User: How does this nanobody sit on its target, a thioredoxin family protein from Thiotrichaceae?

Target: MTQVTFVKKKLENGDWCAKCNDVSARLEKDGTAGFIDRTVVADLADPKSEGIQLAEQYSMDRAPFFVVKDSETNSVEVFDVYFKFKRHMERFAKTA

Starting nanobody: QVQLQESGGGLVQAGGSLRLSCVASGRDFELNYAVWFRQAPGKERKFVAAILGGRTAYAESVKGRFTISRDNAKNTVHLQMNSLKPEDTAVYYCHSMDSEREEYYWGKGTQVTVSS

In silico complex, binder last:
Amino acid sequence: MTQVTFVKKKLENGDWCAKCNDVSARLEKDGTAGFIDRTVVADLADPKSEGIQLAEQYSMDRAPFFVVKDSETNSVEVFDVYFKFKRHMERFAKTA
Amino acid sequence: QVQLQESGGGLVQAGGSLRLSCVASGRDFELNYAVWFRQAPGKERKFVAAILGGRTAYAESVKGRFTISRDNAKNTVHLQMNSLKPEDTAVYYCHSMDSEREEYYWGKGTQVTVSS
Repeated sequence: MTQVTFVKKKLENGDWCAKCNDVSARLEKDGTAGFIDRTVVADLADPKSEGIQLAEQYSMDRAPFFVVKDSETNSVEVFDVYFKFKRHMERFAKTA
Repeated sequence: QVQLQESGGGLVQAGGSLRLSCVASGRDFELNYAVWFRQAPGKERKFVAAILGGRTAYAESVKGRFTISRDNAKNTVHLQMNSLKPEDTAVYYCHSMDSEREEYYWGKGTQVTVSS
């Protein structure tokens, strides 16, 4: 079973990071937003925010990013490029 | 280069069923990602259902009634529409993308009309 978490960064001034806005808009236009199981926020004003914790856990210094967990294998893949996330989902989840 | 062609639309009574197909043709393109959108007259195009690899997602208004699926052997995506309602009346469009080339593909649409 695959779980997809989308992590967006919120700057200290309250704005979303520019790439976060771009990728979010792409998800909506592509009709792929429904493949996101959860969206979490890396809030720079709140070091305890879940997105900050995930960024630290996976050593991600860029946002937005996708965390793709496969509970069957306990594997985790992390993507900070939208089309690589999509390609992974296309190829990884295929069955014969 | 890549072309998407929808089929399976038509006129059906409320409560009935239709099965839409979207076939991709063209060089070296597998239809592993596909989205159905629909557009009623005078309205914006709206998301209906999507398939991405082995995962599916649905608009709330169609959950439990519509099923998206992929036929790997025929490079085809289907939308099985059951328990159709008059509000499902729209032109249904198939959409896909080649992520490597960043190219977007749209079919010309197929009309679905649900009478009461």

Model: All structures and binding effects here are computed, not measured. Numbering is sequential along each chain rather than by an antibody scheme.

The binder covers a mostly helical surface. In CDR1, its E30 forms a salt bridge with target K94, while Y33 lies against target D30, T32, K86 and E90, hydrogen bonding to the D30 backbone. In CDR2, binder A50, L52, R55 and A57 gather around target F35, and R55 pairs with target D37. In CDR3, binder E100 meets target R87, and Y104 hydrogen bonds to target R26.

User: What does Y33F/I51F/A57H do?

Model: Predicted affinity increases greatly, and this design becomes the baseline. Without the hydroxyl, binder F33 lets go of target D30 and T32 but stays against K86 and E90. In CDR2, F51 only grazes target F35, as isoleucine does, and H57 brings a larger side chain to target G34 and F35. Binder Y104 also gains target F83. Fuller packing may explain the gain, but the swaps are not separated here.

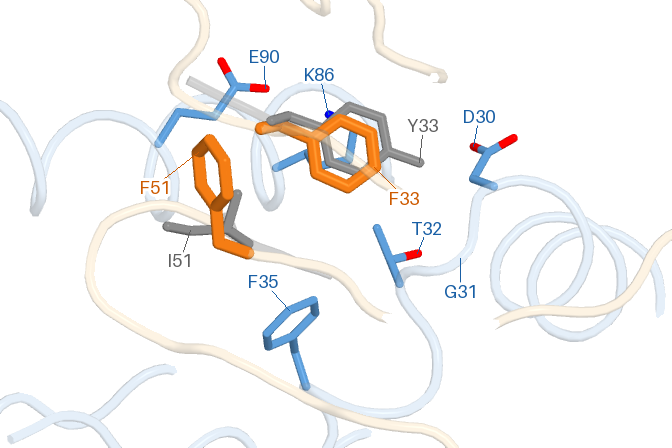
Y33F and I51F near target D30, F35, K86 and E90, with old side chains gray, new ones orange and target residues blue. Each close-up shows one of several predicted models, with close polar atoms joined by dashes; the description keeps to bonds found in a majority of the models.

User: What about D28S/G54D?

Model: The pair is computed to be favorable and joins the baseline. Binder position 28, in CDR1, has no lasting target contact either way. In CDR2, G54 only brushes target A93, whereas D54 rests against target F92, although binder L52 loses target K86. The added side chain is a plausible contributor.

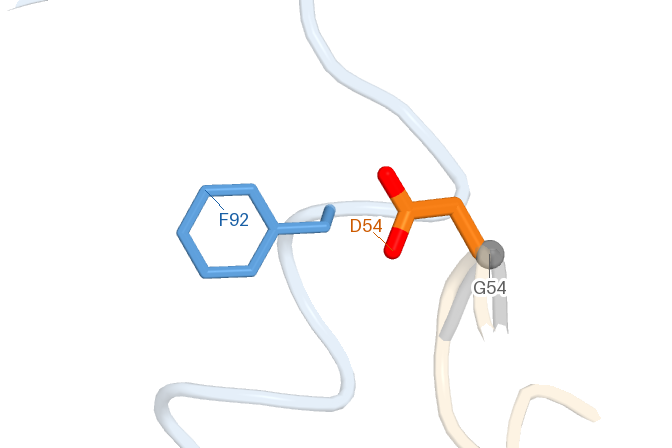
G54D beside target F92.

User: And G53D, next door?

Model: Predicted affinity decreases sharply, so the baseline stands. Binder G53 lies just within reach of target M89, E90 and A93. The variant cannot be placed reliably; perhaps there is no room for a side chain, particularly an acid near E90.

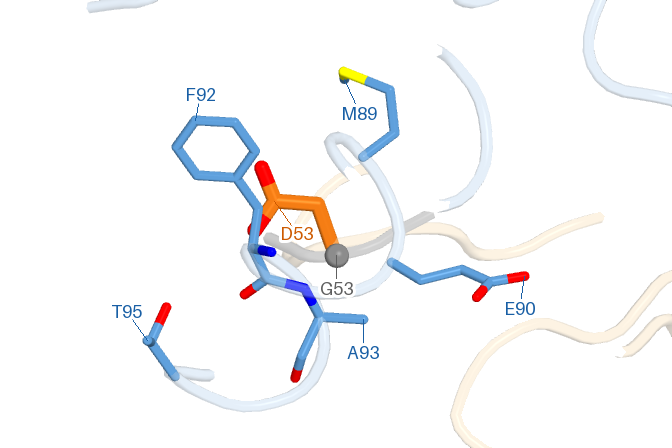
G53D with target M89, E90 and A93.

User: How does M97F fare in CDR3?

Model: It is far inferior by the score and is dropped. Binder M97 spans target D30, F83 and K86, while F97 meets target E90 instead. Binder S99 loses its hydrogen bond to target K86, and E100 its packing and salt bridge with target R87. A flexible chain seems to fit where a rigid ring displaces the loop.

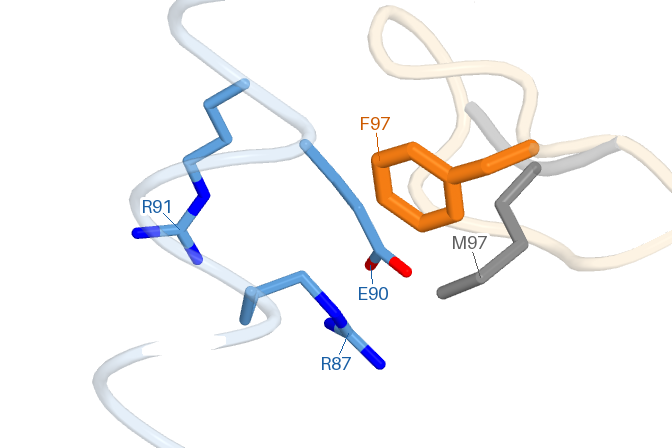
M97F near target R87, E90 and R91, with the old binder laid onto the new pose.

User: What happens with V35I/D54T?

Model: This is predicted to be very harmful, and neither swap stays. In CDR1, binder V35 sits against target G31, but the longer isoleucine only skims D30 and G31. T54 gives up target F92. CDR3 loosens too: M97 loses target F83, and S99 loses target R87 and its hydrogen bond to E90. Either swap could be responsible.

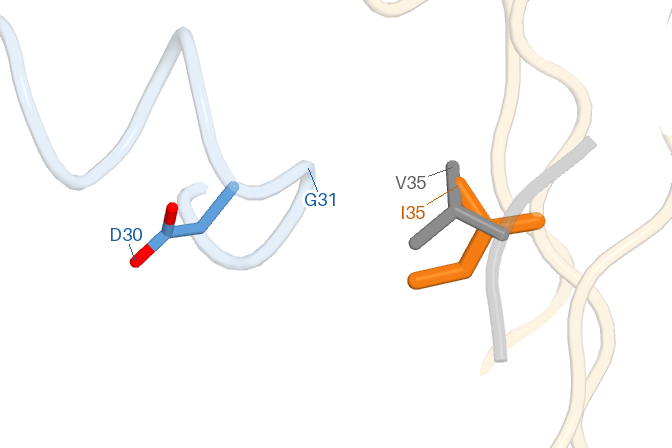
V35I beside target D30 and G31.

User: And T56I?

Model: It is predicted to be harmless, with no clear gain, so the baseline keeps T56. Both side chains at this CDR2 position merely graze target F35, which probably leaves the extra hydrophobic surface little to cover.

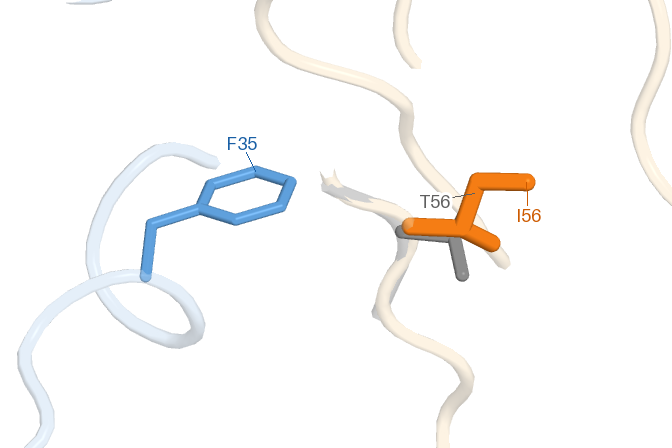
T56I beside target F35.

User: What comes of N32H/F33W/T56P?

Model: The design is computed to be strongly unfavorable and is set aside. In the baseline, binder N32 meets target E90 and A93, and F33 meets target K86 and E90. The variant has no dependable placement. Larger rings might crowd that helix, or proline might distort CDR2.

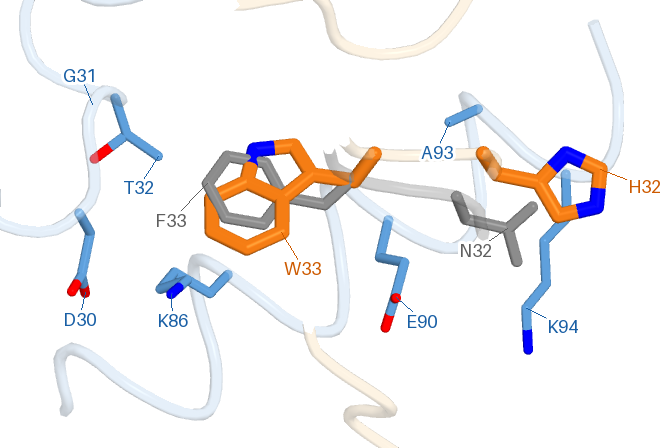
F33W and N32H with target K86, E90 and A93.

User: How about G53F/S99D/Y104F?

Model: Predicted affinity decreases greatly, leaving the baseline unchanged. The new contacts are uncertain, but the old ones suggest hazards. Binder S99 hydrogen bonds to target K86 and E90, and aspartate could repel the latter. F104 lacks the hydroxyl available to bond with target R26, and F53 puts a ring where glycine lies close to the helix.

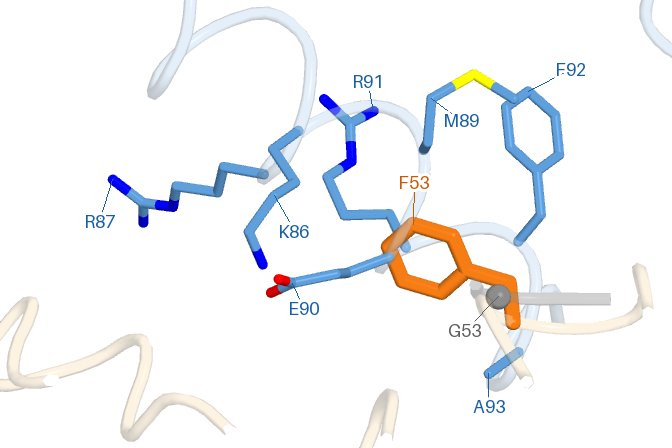
G53F near target M89, E90 and A93, with the variant laid onto the earlier design's pose.

User: What does L52I/R55M do in CDR2?

Model: It is far inferior by the score and is not kept. Binder I52 retains leucine's contacts with target F35, M89 and E90. M55 lies against target F35 and M89 but loses arginine's salt bridge to D37 and hydrogen bond to the F35 backbone. Binder D54 shifts from target F92 to A93, N32 loses target A93, and M97 loses target D30. The missing polar links are a likely cause, though not an isolated one.

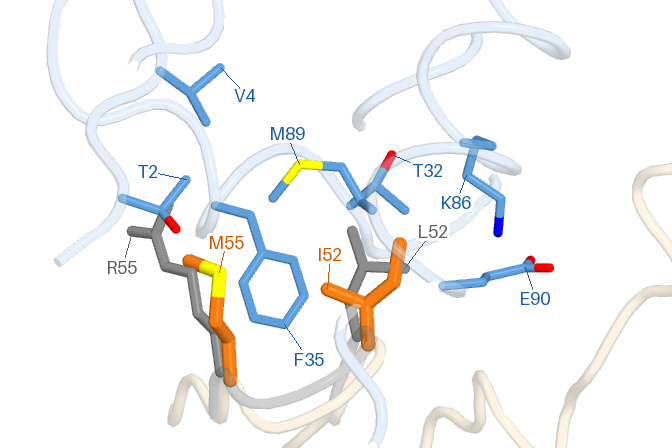
L52I and R55M with target F35, M89 and E90.

User: And A50V/R55G?

Model: These swaps are predicted to be very harmful, so both are discarded. Binder A50 and R55 both touch target F35 in the baseline, and the variant yields no trustworthy arrangement. Glycine removes the charge that pairs with target D37, and valine may crowd F35.

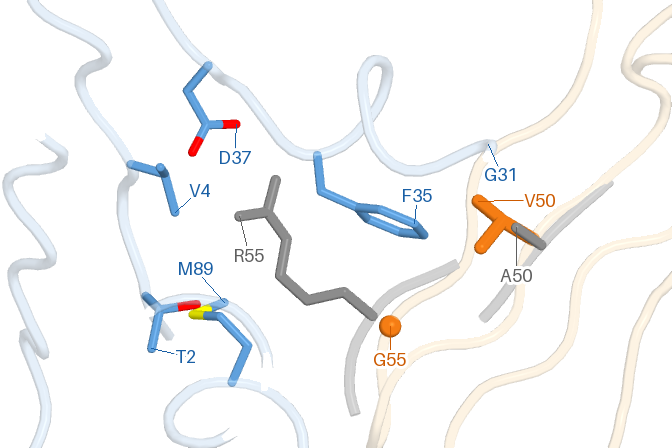
R55G and A50V near target F35 and D37, with the variant laid onto the earlier design's pose.

User: What about Y104V in CDR3?

Model: Predicted affinity increases, making this the baseline. Binder Y104 lies against target R26 and F83 and hydrogen bonds to R26, whereas valine hardly reaches R26. Meanwhile, binder H95 gains a hydrogen bond to the target D30 backbone. The smaller residue may let the loop settle in a way that outweighs the lost contacts.

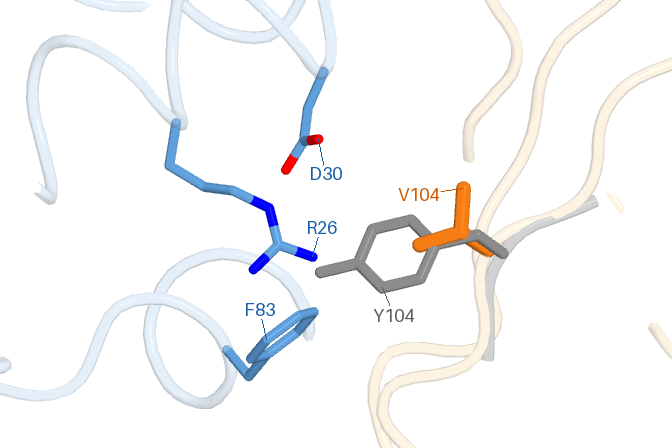
Y104V with target R26, D30 and F83.

User: How does F51Y compare?

Model: It is inferior by the score, so F51 stays. Either ring at this CDR2 position only brushes target F35, and the contacts do not explain the difference.

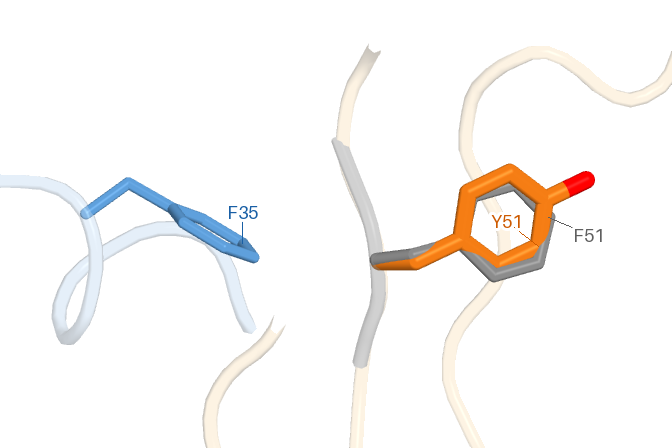
F51Y beside target F35.

User: And H57Y?

Model: The swap is computed to be highly unfavorable, and H57 remains. Tyrosine still covers target G34 and F35, but binder R55 and H95 lose their hydrogen bonds to the backbones of target F35 and D30. New contacts, binder F33 with target T32 and binder R70 with target A93, suggest that the larger ring shifts how the nanobody sits.

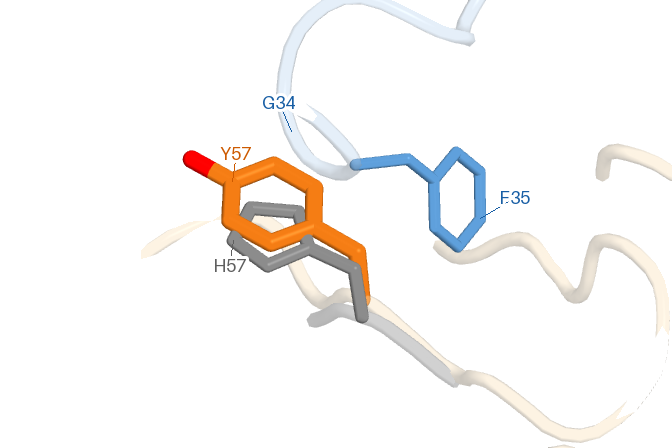
H57Y beside target G34 and F35.

User: What happens with H57A/M97F?

Model: Predicted affinity decreases steeply, and the baseline holds. Binder A57 still meets target G34 and F35, while F97 keeps target F83 and K86 but loses D30. Binder F33 gains target T32, but the hydrogen bonds from H95 to target D30 and from S99 to target K86 disappear. Since M97F alone fares badly on an earlier baseline, the cost of alanine is unclear.

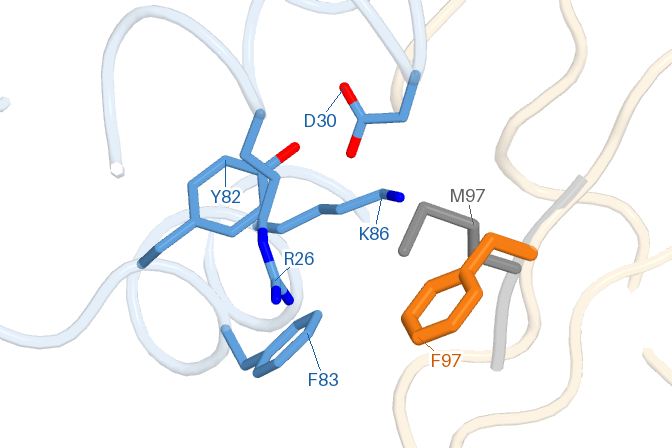
M97F with target D30, F83 and K86.

User: What does S99Y do?

Model: It is predicted to be very harmful and is rejected. Binder S99 hydrogen bonds to target K86 and E90 and touches R87; tyrosine instead leans on target F83 and K86. Binder H95 loses its bond to target D30, M97 loses target K86 and E100 loses packing against target R87, although F33 gains target T32. A small hydroxyl side chain appears better suited to this charged patch.

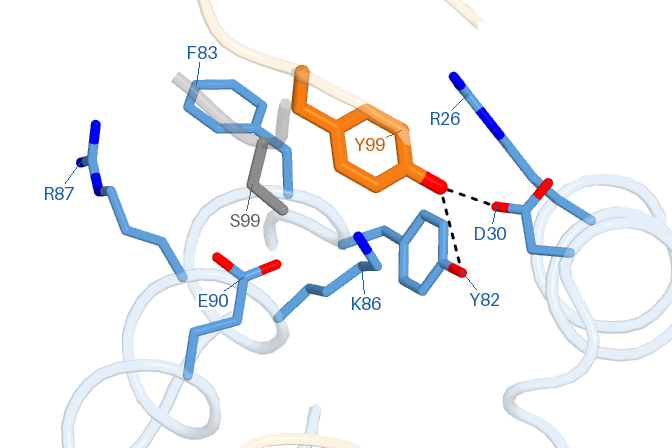
S99Y with target F83, K86, R87 and E90.

User: How about D54G/E100D?

Model: This design is far inferior by the score and goes no further. Binder G54 loses target F92, while the shorter D100 keeps its packing and salt bridge with target R87. Binder G53 gains a backbone hydrogen bond with target A93, and R55 gains target M89 but loses its bond to the F35 backbone. The changes in CDR2 may be the cause, though E100D cannot be excluded.

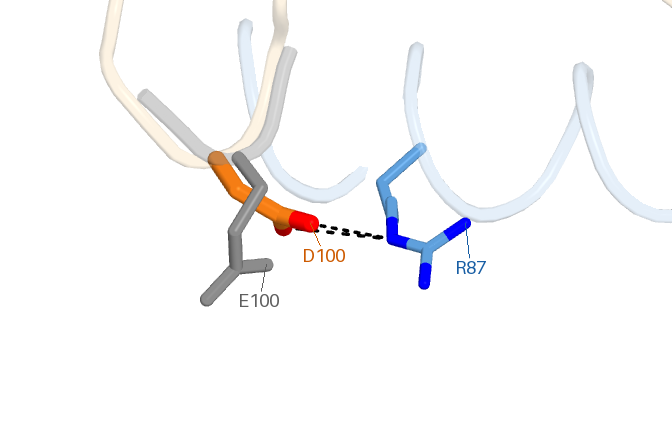
E100D beside target R87.

User: And F33G/A50I/E100R?

Model: The combination is computed to be strongly unfavorable, so none of it is adopted. With no reliable pose, only the old contacts offer clues. Glycine removes the binder ring lying on target K86 and E90, isoleucine adds bulk beside target F35, and R100 puts a like charge near target R87.

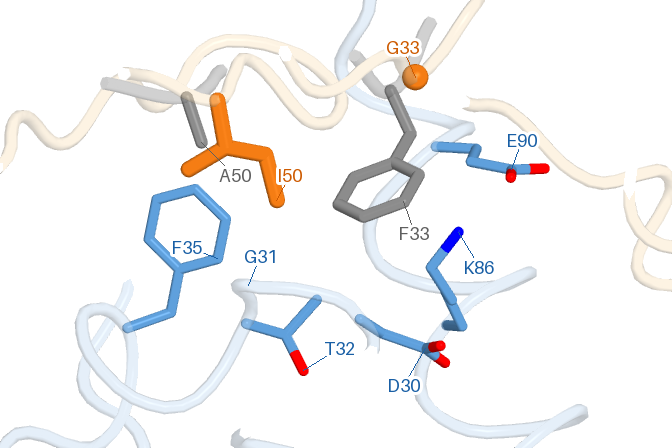
A50I and F33G with target F35, K86 and E90.

User: What comes of S99Y/E102Q?

Model: Predicted affinity decreases greatly, and the baseline is retained. Binder Y99 again trades serine's hydrogen bonds for contact with target F83 and K86, and Q102 loses glutamate's contact with target F83. Once more, binder F33 gains target T32 and H95 loses its bond to target D30. S99Y could account for the drop by itself.

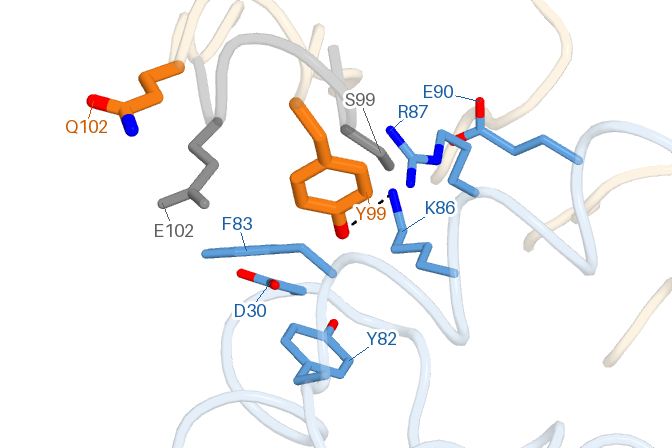
S99Y and E102Q with target F83, K86 and E90.

User: Which design is best overall?

Model: The one carrying D28S/Y33F/I51F/G54D/A57H/Y104V. It is far superior to the start by the score, and its interface is predicted with confidence.

Final nanobody: QVQLQESGGGLVQAGGSLRLSCVASGRSFELNFAVWFRQAPGKERKFVAAFLGDRTHYAESVKGRFTISRDNAKNTVHLQMNSLKPEDTAVYYCHSMDSEREEVYWGKGTQVTVSS

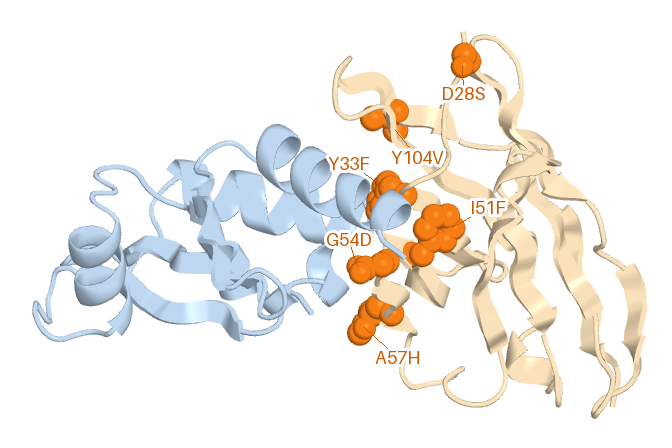
The whole final complex, with the target pale blue, the binder pale orange and side chains that differ from the start as orange spheres.

User: What does this target want from a binder?

Model: The predictions favor a close fit around target F35, supplied by small binder A50, aliphatic L52 and the compact ring of H57. Binder R55 adds a long, positive side chain that links target D37 and the F35 backbone, while D54 reaches target F92. Nearby, binder V35 and F47 cover target G31, and H95 bonds to the target D30 backbone.

Along the helix from target F83 to K94, they favor aromatic binder F33, flexible M97 and small, polar S99, with acidic E30 and E100 facing target K94 and R87. At the margins, they prefer valine to tyrosine at binder position 104, and phenylalanine to tyrosine at 51.

Single swaps argue most clearly against aspartate in place of binder G53 and against bulky rings, namely tyrosine at 57 or 99 and phenylalanine at 97. The predictions also discourage enlarging binder A50, replacing D54 or R55, or reversing the charge of E100, though that evidence comes only from combined swaps.